# Designing a minibinder for Lacticaseibacillus methylpurine-DNA glycosylase

The target was methylpurine-DNA glycosylase from Lacticaseibacillus.

Target sequence: MSQINMLDAIGDKMDALDFDGDLSLNWDKDAHVIELEITMTVQSESGIEVEDQSGETVDNGPVEYQDAILFYDETRLHGEDYADDYLAVFGFNGKKGIDKATVDALFIYLQDFLDDSESDLMDFVDGTSDDDTFVLNFDDAAFERILAEQPEEDNRVFLPYPKY

Starting binder: MSEVRRKVYGRILFNPDGTPKTFKEVREFMLENFEAILEYVKENAEPDDKEQLLIEVRLILLIVKRNSRNGFPGLSQ

Co-folded model of the target and the binder:
Amino acid sequence: MSQINMLDAIGDKMDALDFDGDLSLNWDKDAHVIELEITMTVQSESGIEVEDQSGETVDNGPVEYQDAILFYDETRLHGEDYADDYLAVFGFNGKKGIDKATVDALFIYLQDFLDDSESDLMDFVDGTSDDDTFVLNFDDAAFERILAEQPEEDNRVFLPYPKY
Amino acid sequence: MSEVRRKVYGRILFNPDGTPKTFKEVREFMLENFEAILEYVKENAEPDDKEQLLIEVRLILLIVKRNSRNGFPGLSQ
Repeated sequence: MSQINMLDAIGDKMDALDFDGDLSLNWDKDAHVIELEITMTVQSESGIEVEDQSGETVDNGPVEYQDAILFYDETRLHGEDYADDYLAVFGFNGKKGIDKATVDALFIYLQDFLDDSESDLMDFVDGTSDDDTFVLNFDDAAFERILAEQPEEDNRVFLPYPKY
Repeated sequence: MSEVRRKVYGRILFNPDGTPKTFKEVREFMLENFEAILEYVKENAEPDDKEQLLIEVRLILLIVKRNSRNGFPGLSQ
């Protein structure tokens, strides 16, 4: 039985999420990576000055936060070296692809995670948060619990890397 | 570490005076010089390191294009 490729499968899951922000897939064919890019935009009306990594500031108007999940080919790259630059990193086998259970668990995790993340960004922007900086943190333990709940047979189903 | 690899990372991550670049400086450097860096690596890297170094350079560009990773300096700044 043929399976859809991992890019199409991730895209289908992404499109099914209930998320007010923007999600997009970036397939870099030369690097053999797929990035799931997350963009959240909240309106600042507080007058509190918020600064991005490049030093650009907003005190009234849209505040944009961007992050990404990296899917990398384990035969070409040690993606764990970039874990601090991404929300999360997931290795795949360049030929077999990624297991279905991982993709399914990820999007179950992401649904509540993204809802909570938008609320947290709004709290940061309007000054109700005590934190001086805002960054999303992927909860590995929560993800692993969801992964463990997936059907055992889905650990044996692989979504292959797309051909081009 | 090959001389090509050391030179590439030195140029990307450090200013000519040896101080580390800020995120903004790395982003601006990468946006301006990405294609030139790729051509340099293609022409000069050792065969067994070329593909790996090209991938790493591409990832650096993808990473620095996003402005909001790792938060903001502070609310009262």

All structures and changes in binding described here came from computation, not from experiment.

## Trial 1: G74A

G74, in the binder's C-terminal loop, made a backbone hydrogen bond with target D132. Replacing it with alanine left predicted affinity about the same. A74 kept the bond and rested against target F124 and D132, but the added methyl group apparently contributed little. The starting binder remained the parent sequence.

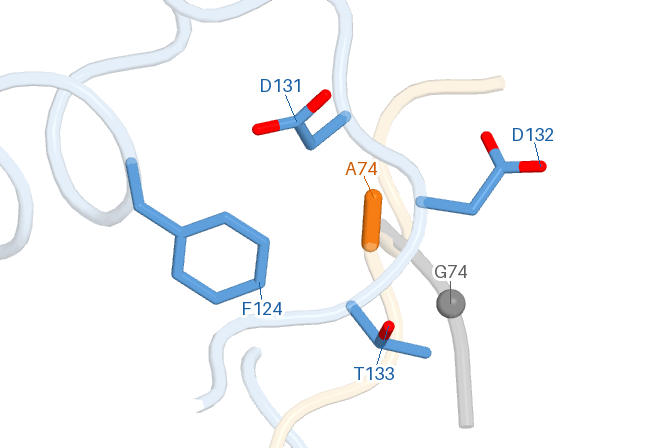
G74A near target F124 and D132, with the old side chain gray, the new one orange and target residues blue. In every panel, a dashed line is a polar contact in that particular model; only those that persist from model to model count as bonds in the text.

## Trial 2: Y9M, L62V, R66K

Binder Y9, in helix 1, grazed target Y82, and L62, in helix 3, lay against target D28 and E35. R66, just past that helix, formed a salt bridge with target E35 and contacted Q66, D67 and A68.

The combination was strongly disfavored by the calculation and was dropped. No reliable binding pose emerged. Valine and lysine may have lacked the reach of the originals, but their effects could not be separated.

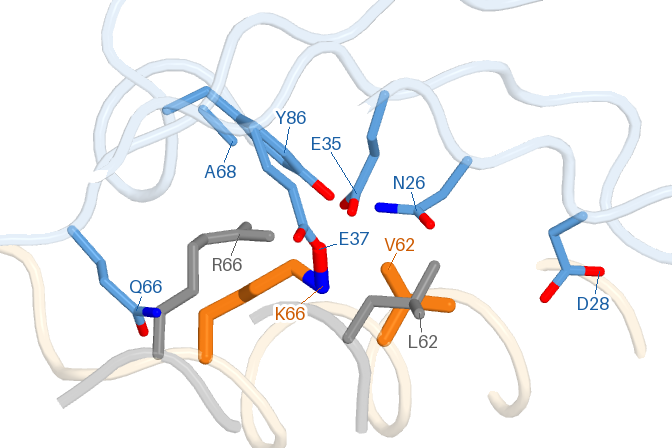
R66K and L62V with target D28, E35, E37 and Q66.

## Trial 3: L75F

Binder L75, near the C terminus, packed against target I48. The phenylalanine variant scored level with the parent sequence and was not kept. F75 met the same residue, so the larger ring seemed to find nothing more to cover.

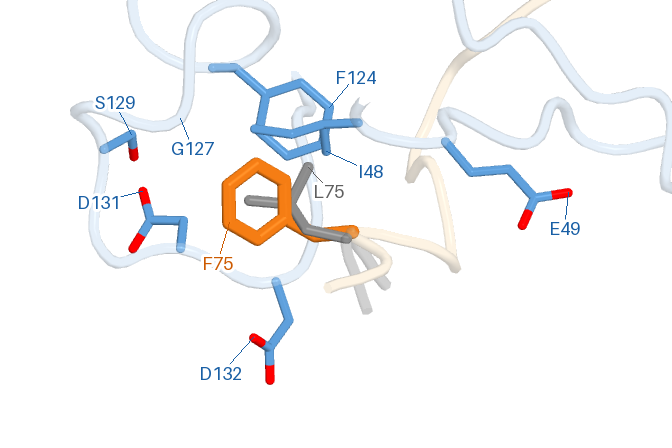
L75F near target I48, E49 and F124.

## Trial 4: K65R

K65, at the end of binder helix 3, had no lasting contact with the target. Arginine there made no appreciable difference to predicted binding. R65 did form salt bridges with target E35 and E37, whose gain may have been offset by the cost of shedding water. The lysine stayed.

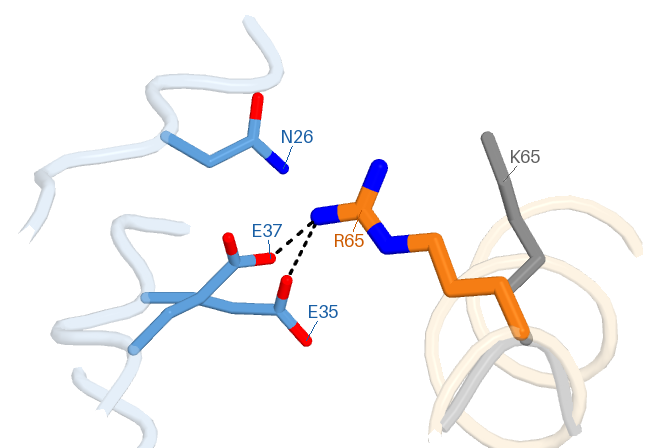
K65R beside target N26, E35 and E37.

## Trial 5: S68N

Binder loop residue S68 hydrogen-bonded to the backbone of target E64 and touched Y65 and Q66. With asparagine, the prediction came out about even. N68 bonded to the target backbone at Q53 and E64 and lay against D52, while binder R69 gained a backbone bond to target Y65. This looked like a trade between comparable polar arrangements, and serine was retained.

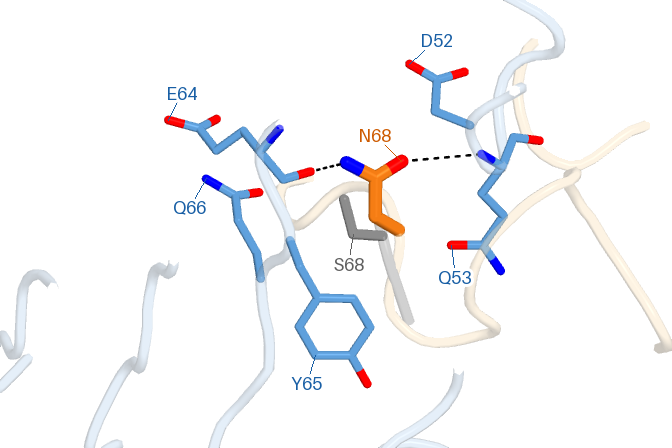
S68N among target D52, Q53, E64, Y65 and Q66.

## Trial 6: L59W, K65L, R66T

L59, in binder helix 3, packed against target L77 and Y82. Binder K65 had no stable partner, whereas R66 paired with target E35.

This variant came out far behind in the prediction and was discarded. It could not be placed on the target with confidence. Losing two positive charges near an acidic strand was one plausible cause, and crowding by the tryptophan another.

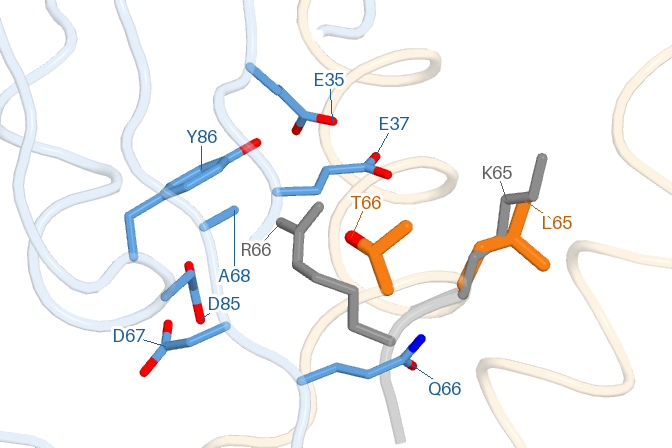
Overlay of R66T and K65L with target E35, E37, Q66 and D67.

## Trial 7: L75Y

Tyrosine replaced binder L75, the residue resting on target I48. Predicted affinity was essentially unchanged. Y75 no longer met I48 and only brushed target F124 and D132, suggesting that the leucine's contact had mattered little. The parent sequence stood.

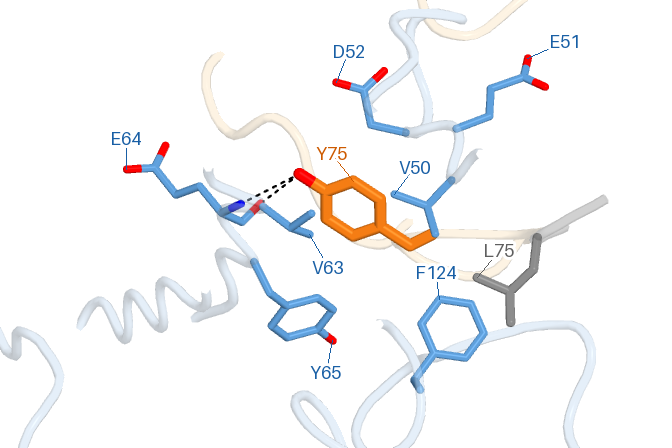
Overlay of L75Y with target V50, Y65 and F124.

## Trial 8: I55R

I55, in binder helix 3, packed against target A31 and R76. Arginine was favored by the calculation, and this variant became the parent sequence.

R55 preserved both contacts and added a hydrogen bond to the backbone of target R76. Its long side chain could apparently pack and donate a bond at once, despite the like charge nearby. Binder R66 also gained a hydrogen bond to target Y86, while binder E51 lost its salt bridge with target R76. Contacts along the binder's loop shifted too, so the benefit may not have been purely local.

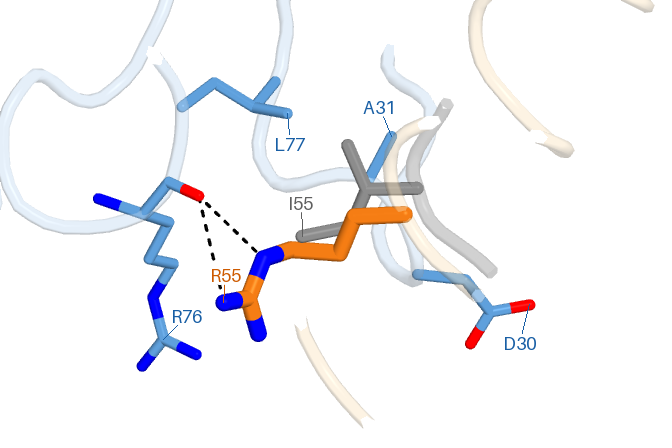
I55R beside target D30, A31, R76 and L77.

## Trial 9: R55Y, R69V, F72S

Binder R55 bonded to the backbone of target R76. In the binder's loop, R69 formed a salt bridge with target D67, lay against D85 and Y86 and bonded to the L136 backbone, while F72 touched target E51.

Together the replacements were predicted to diminish binding sharply, and they were set aside. No dependable pose was found. Removing two arginines from an acidic interface seemed the likeliest cause, though neither was tested alone.

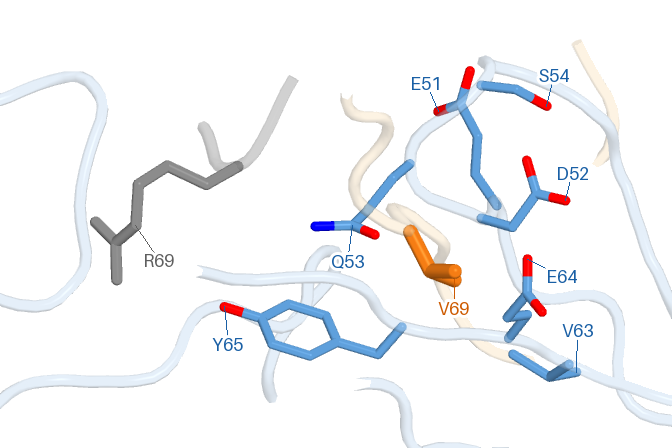
Overlay of R69V with target D52, Q53, E64 and Y65.

## Trial 10: N67G, F72S, L75D

Binder N67 lay against target Q53 and made a backbone hydrogen bond to Q66. Binder F72 touched target E51, and L75 now only skimmed target D85.

The variant scored about the same as the parent sequence and was not adopted. G67 barely reached target Q53, and S72 and D75 had no consistent partners. Binder R66 gained contact with target D67, and binder S68 a backbone bond with target Q53. The old side chains were probably dispensable here, or the new contacts compensated.

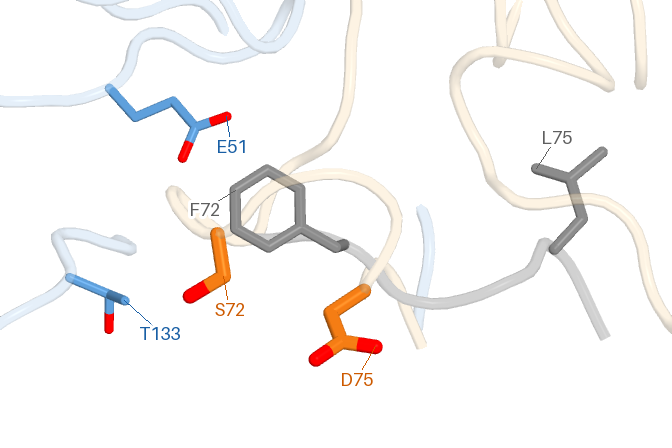
Overlay of F72S and L75D with target E51 and T133.

## Trial 11: L59E, F72L, L75F

Binder L59 rested on target Y82, F72 on target E51, and L75 lightly on target D85. After all three were replaced, predicted affinity was much lower, and the variant was dropped.

Its pose was too uncertain to read. Since positions 72 and 75 had tolerated other changes, suspicion fell on L59E, which put a negative charge where leucine had covered an aromatic ring.

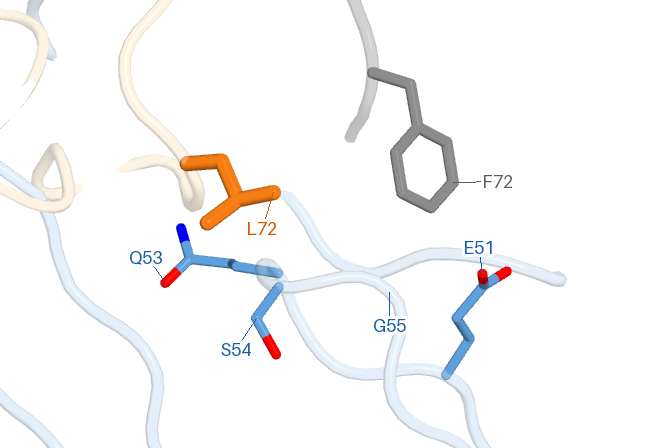
Overlay of F72L with target E51, Q53 and S54.

## Trial 12: L59E, L62A, F72Y

In binder helix 3, L59 contacted target Y82, and L62 contacted target D28 and E35. Binder F72 lay against target E51.

This set scored far below the parent sequence, which was retained. Again there was no trustworthy pose. Charging one leucine position and shortening the other probably disrupted the helix's packing face, although the individual costs remained unknown.

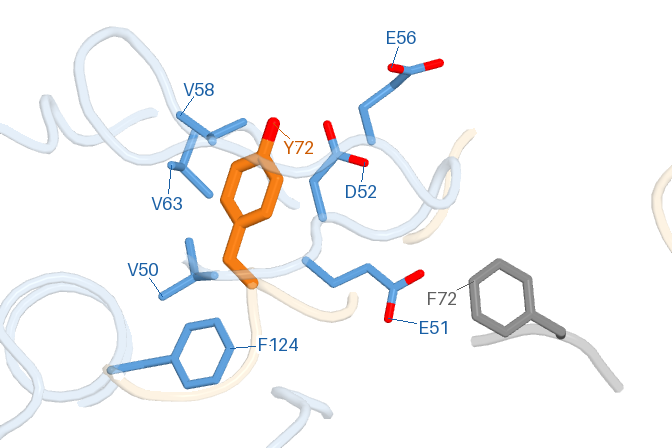
Overlay of F72Y with target V50, E51, D52 and V63.

## Trial 13: E56R, N70Q, L75P

All three binder residues made only glancing contacts: E56, in helix 3, with target L77 and Y82, N70 with target V135, and L75 with target D85.

The calculation strongly disfavored the replacements, and none was kept. The complex had no well-defined pose, which such light contacts did not explain. An effect on the binder's own conformation was possible.

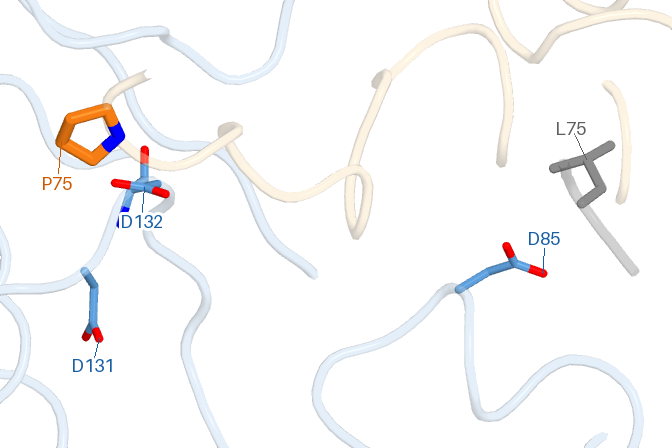
Overlay of L75P with target D85, D131 and D132.

## Trial 14: G71L

In the parent sequence, loop residue G71 had no persistent contact with the target. The leucine variant came out ahead in the prediction and was carried forward.

L71 packed among target V50, D52, Y65, F124 and F134 and made a backbone hydrogen bond with F134. It probably anchored the loop by filling a largely hydrophobic patch that glycine could not. Binder F23 and K24, in helix 2, regained contact with target Q53 and S54, while binder N67 and R69 gave up some interactions.

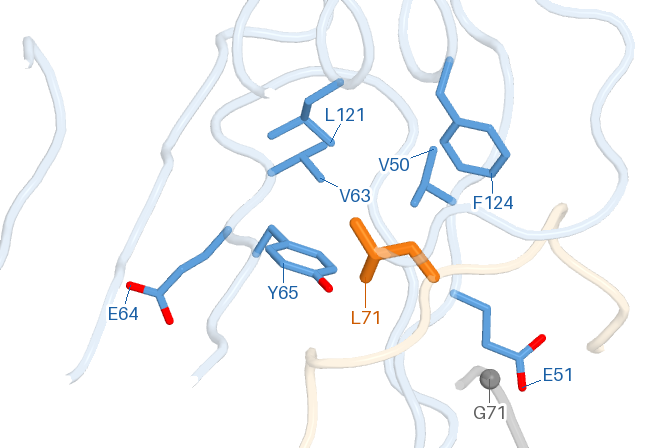
Overlay of G71L with target V50, V63, Y65 and F124.

## Trial 15: R66S

Binder R66 now formed salt bridges with target E35 and E37, hydrogen-bonded to Y86 and lay along Q66, D67 and A68. Serine was predicted to diminish binding greatly, so the arginine stayed.

S66 only grazed target E37 and Q66. Binder N67 and S68 also lost hydrogen bonds, though R69 and N70 gained others. This single replacement suggested that arginine's charge and reach held the start of the loop in place. That fitted the earlier lysine and threonine variants, both of which carried other changes.

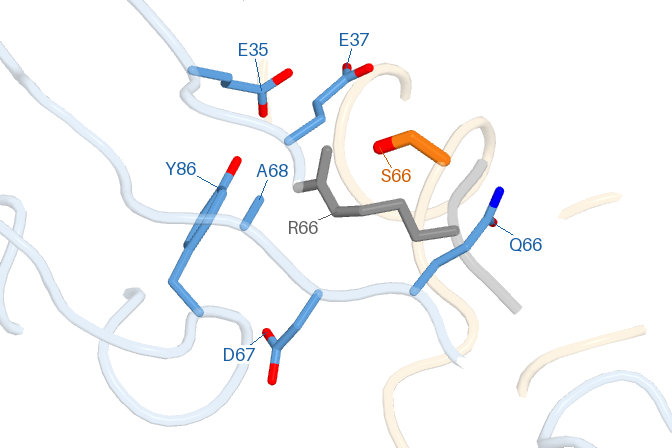
R66S among target E35, E37, Q66, D67 and Y86.

## Trial 16: N70I, F72S, P73I

Binder N70 touched target Q53 and V135, with a backbone bond to Q53. Binder F72 made a backbone bond with target E51 and lay against E51, D52, Q53 and T133, while P73 rested on target F124 and D132.

Predicted affinity was higher, and all three replacements entered the parent sequence. I70 kept the asparagine's contacts, and S72 kept only the backbone bond. I73 extended the proline's packing to target I48 and added a backbone bond with D132. Isoleucine offers nonpolar bulk and the backbone NH that proline lacks, which may have helped, but no variant isolated its contribution.

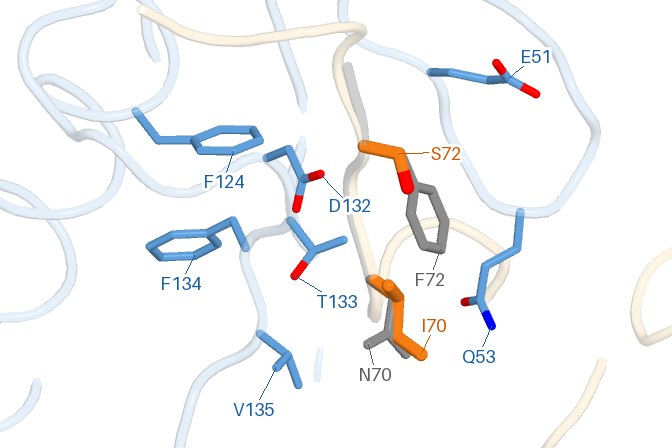
F72S and N70I with target E51, Q53, T133 and V135.

## Trial 17: K24S, L59D, I70S

Binder K24, in helix 2, touched target S54 and bonded to its backbone. Binder L59 packed against target Y82, and I70 against target Q53 and V135.

The variant fell far behind in the prediction and was not kept. No convincing pose was obtained. An acid at position 59 was again a suspect, although either serine might also have weakened packing.

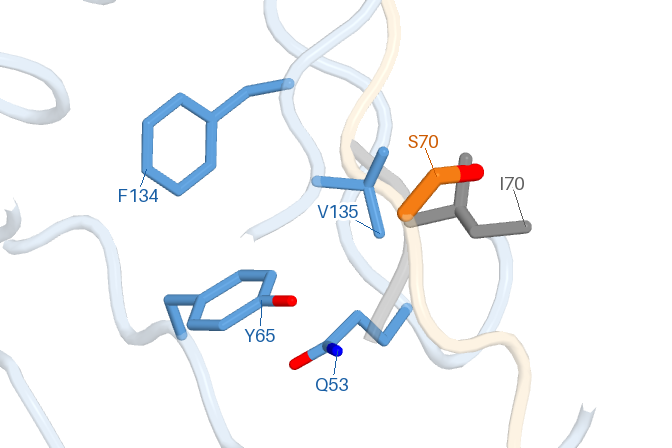
I70S near target Q53, Y65, F134 and V135.

## Trial 18: Q77D

Q77, the binder's C-terminal residue, made no sustained contact with the target. Aspartate neither raised nor lowered predicted affinity appreciably. D77 also had no stable partner, so its charge was probably too remote to matter. Glutamine was retained.

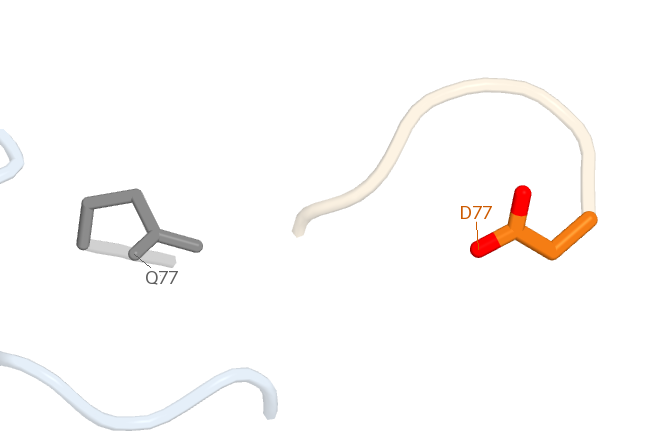
Overlay of Q77D, with no target residue close enough to be drawn.

## The final design and what the predictions favored

The best design came from trial 16 and carried I55R, N70I, G71L, F72S and P73I. It scored far above the starting binder, with a confidently predicted interface.

Final binder: MSEVRRKVYGRILFNPDGTPKTFKEVREFMLENFEAILEYVKENAEPDDKEQLLREVRLILLIVKRNSRILSIGLSQ

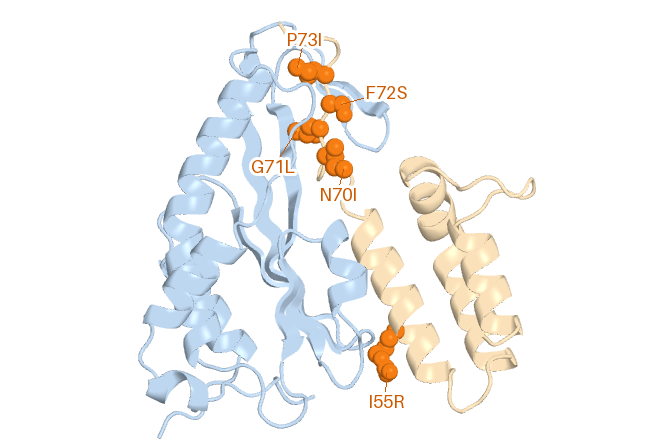
The whole final complex, with the target pale blue, the binder pale orange and side chains that differ from the start as orange spheres.

The predictions favored arginines at specific sites on this acidic target. The clearest case was binder R66, which paired with target E35 and E37. Binder R55 helped, apparently by reaching the backbone of target R76. Binder R58 and R69 paired with target D28 and D67, respectively, though neither was tested alone. An extra arginine at position 65 brought no gain.

In the binder's loop, the calculation favored leucine at 71, against target V50 and Y65. Isoleucine at 70 and 73 and serine at 72 were supported only as a set, with I73 covering target I48 and F124. Backbone bonds to target E51, Q53, D132 and F134 held this stretch, while positions 74, 75 and 77 offered no gain from the replacements tried.

In helix 3, the predictions supported keeping leucine at 59, against target Y82, and at 62, against target D28 and E35. Every variant that altered either fared much worse, though always alongside other replacements. The changes to avoid were shortening R66 and, less certainly, shrinking L62 or placing an acidic or very bulky residue at 59.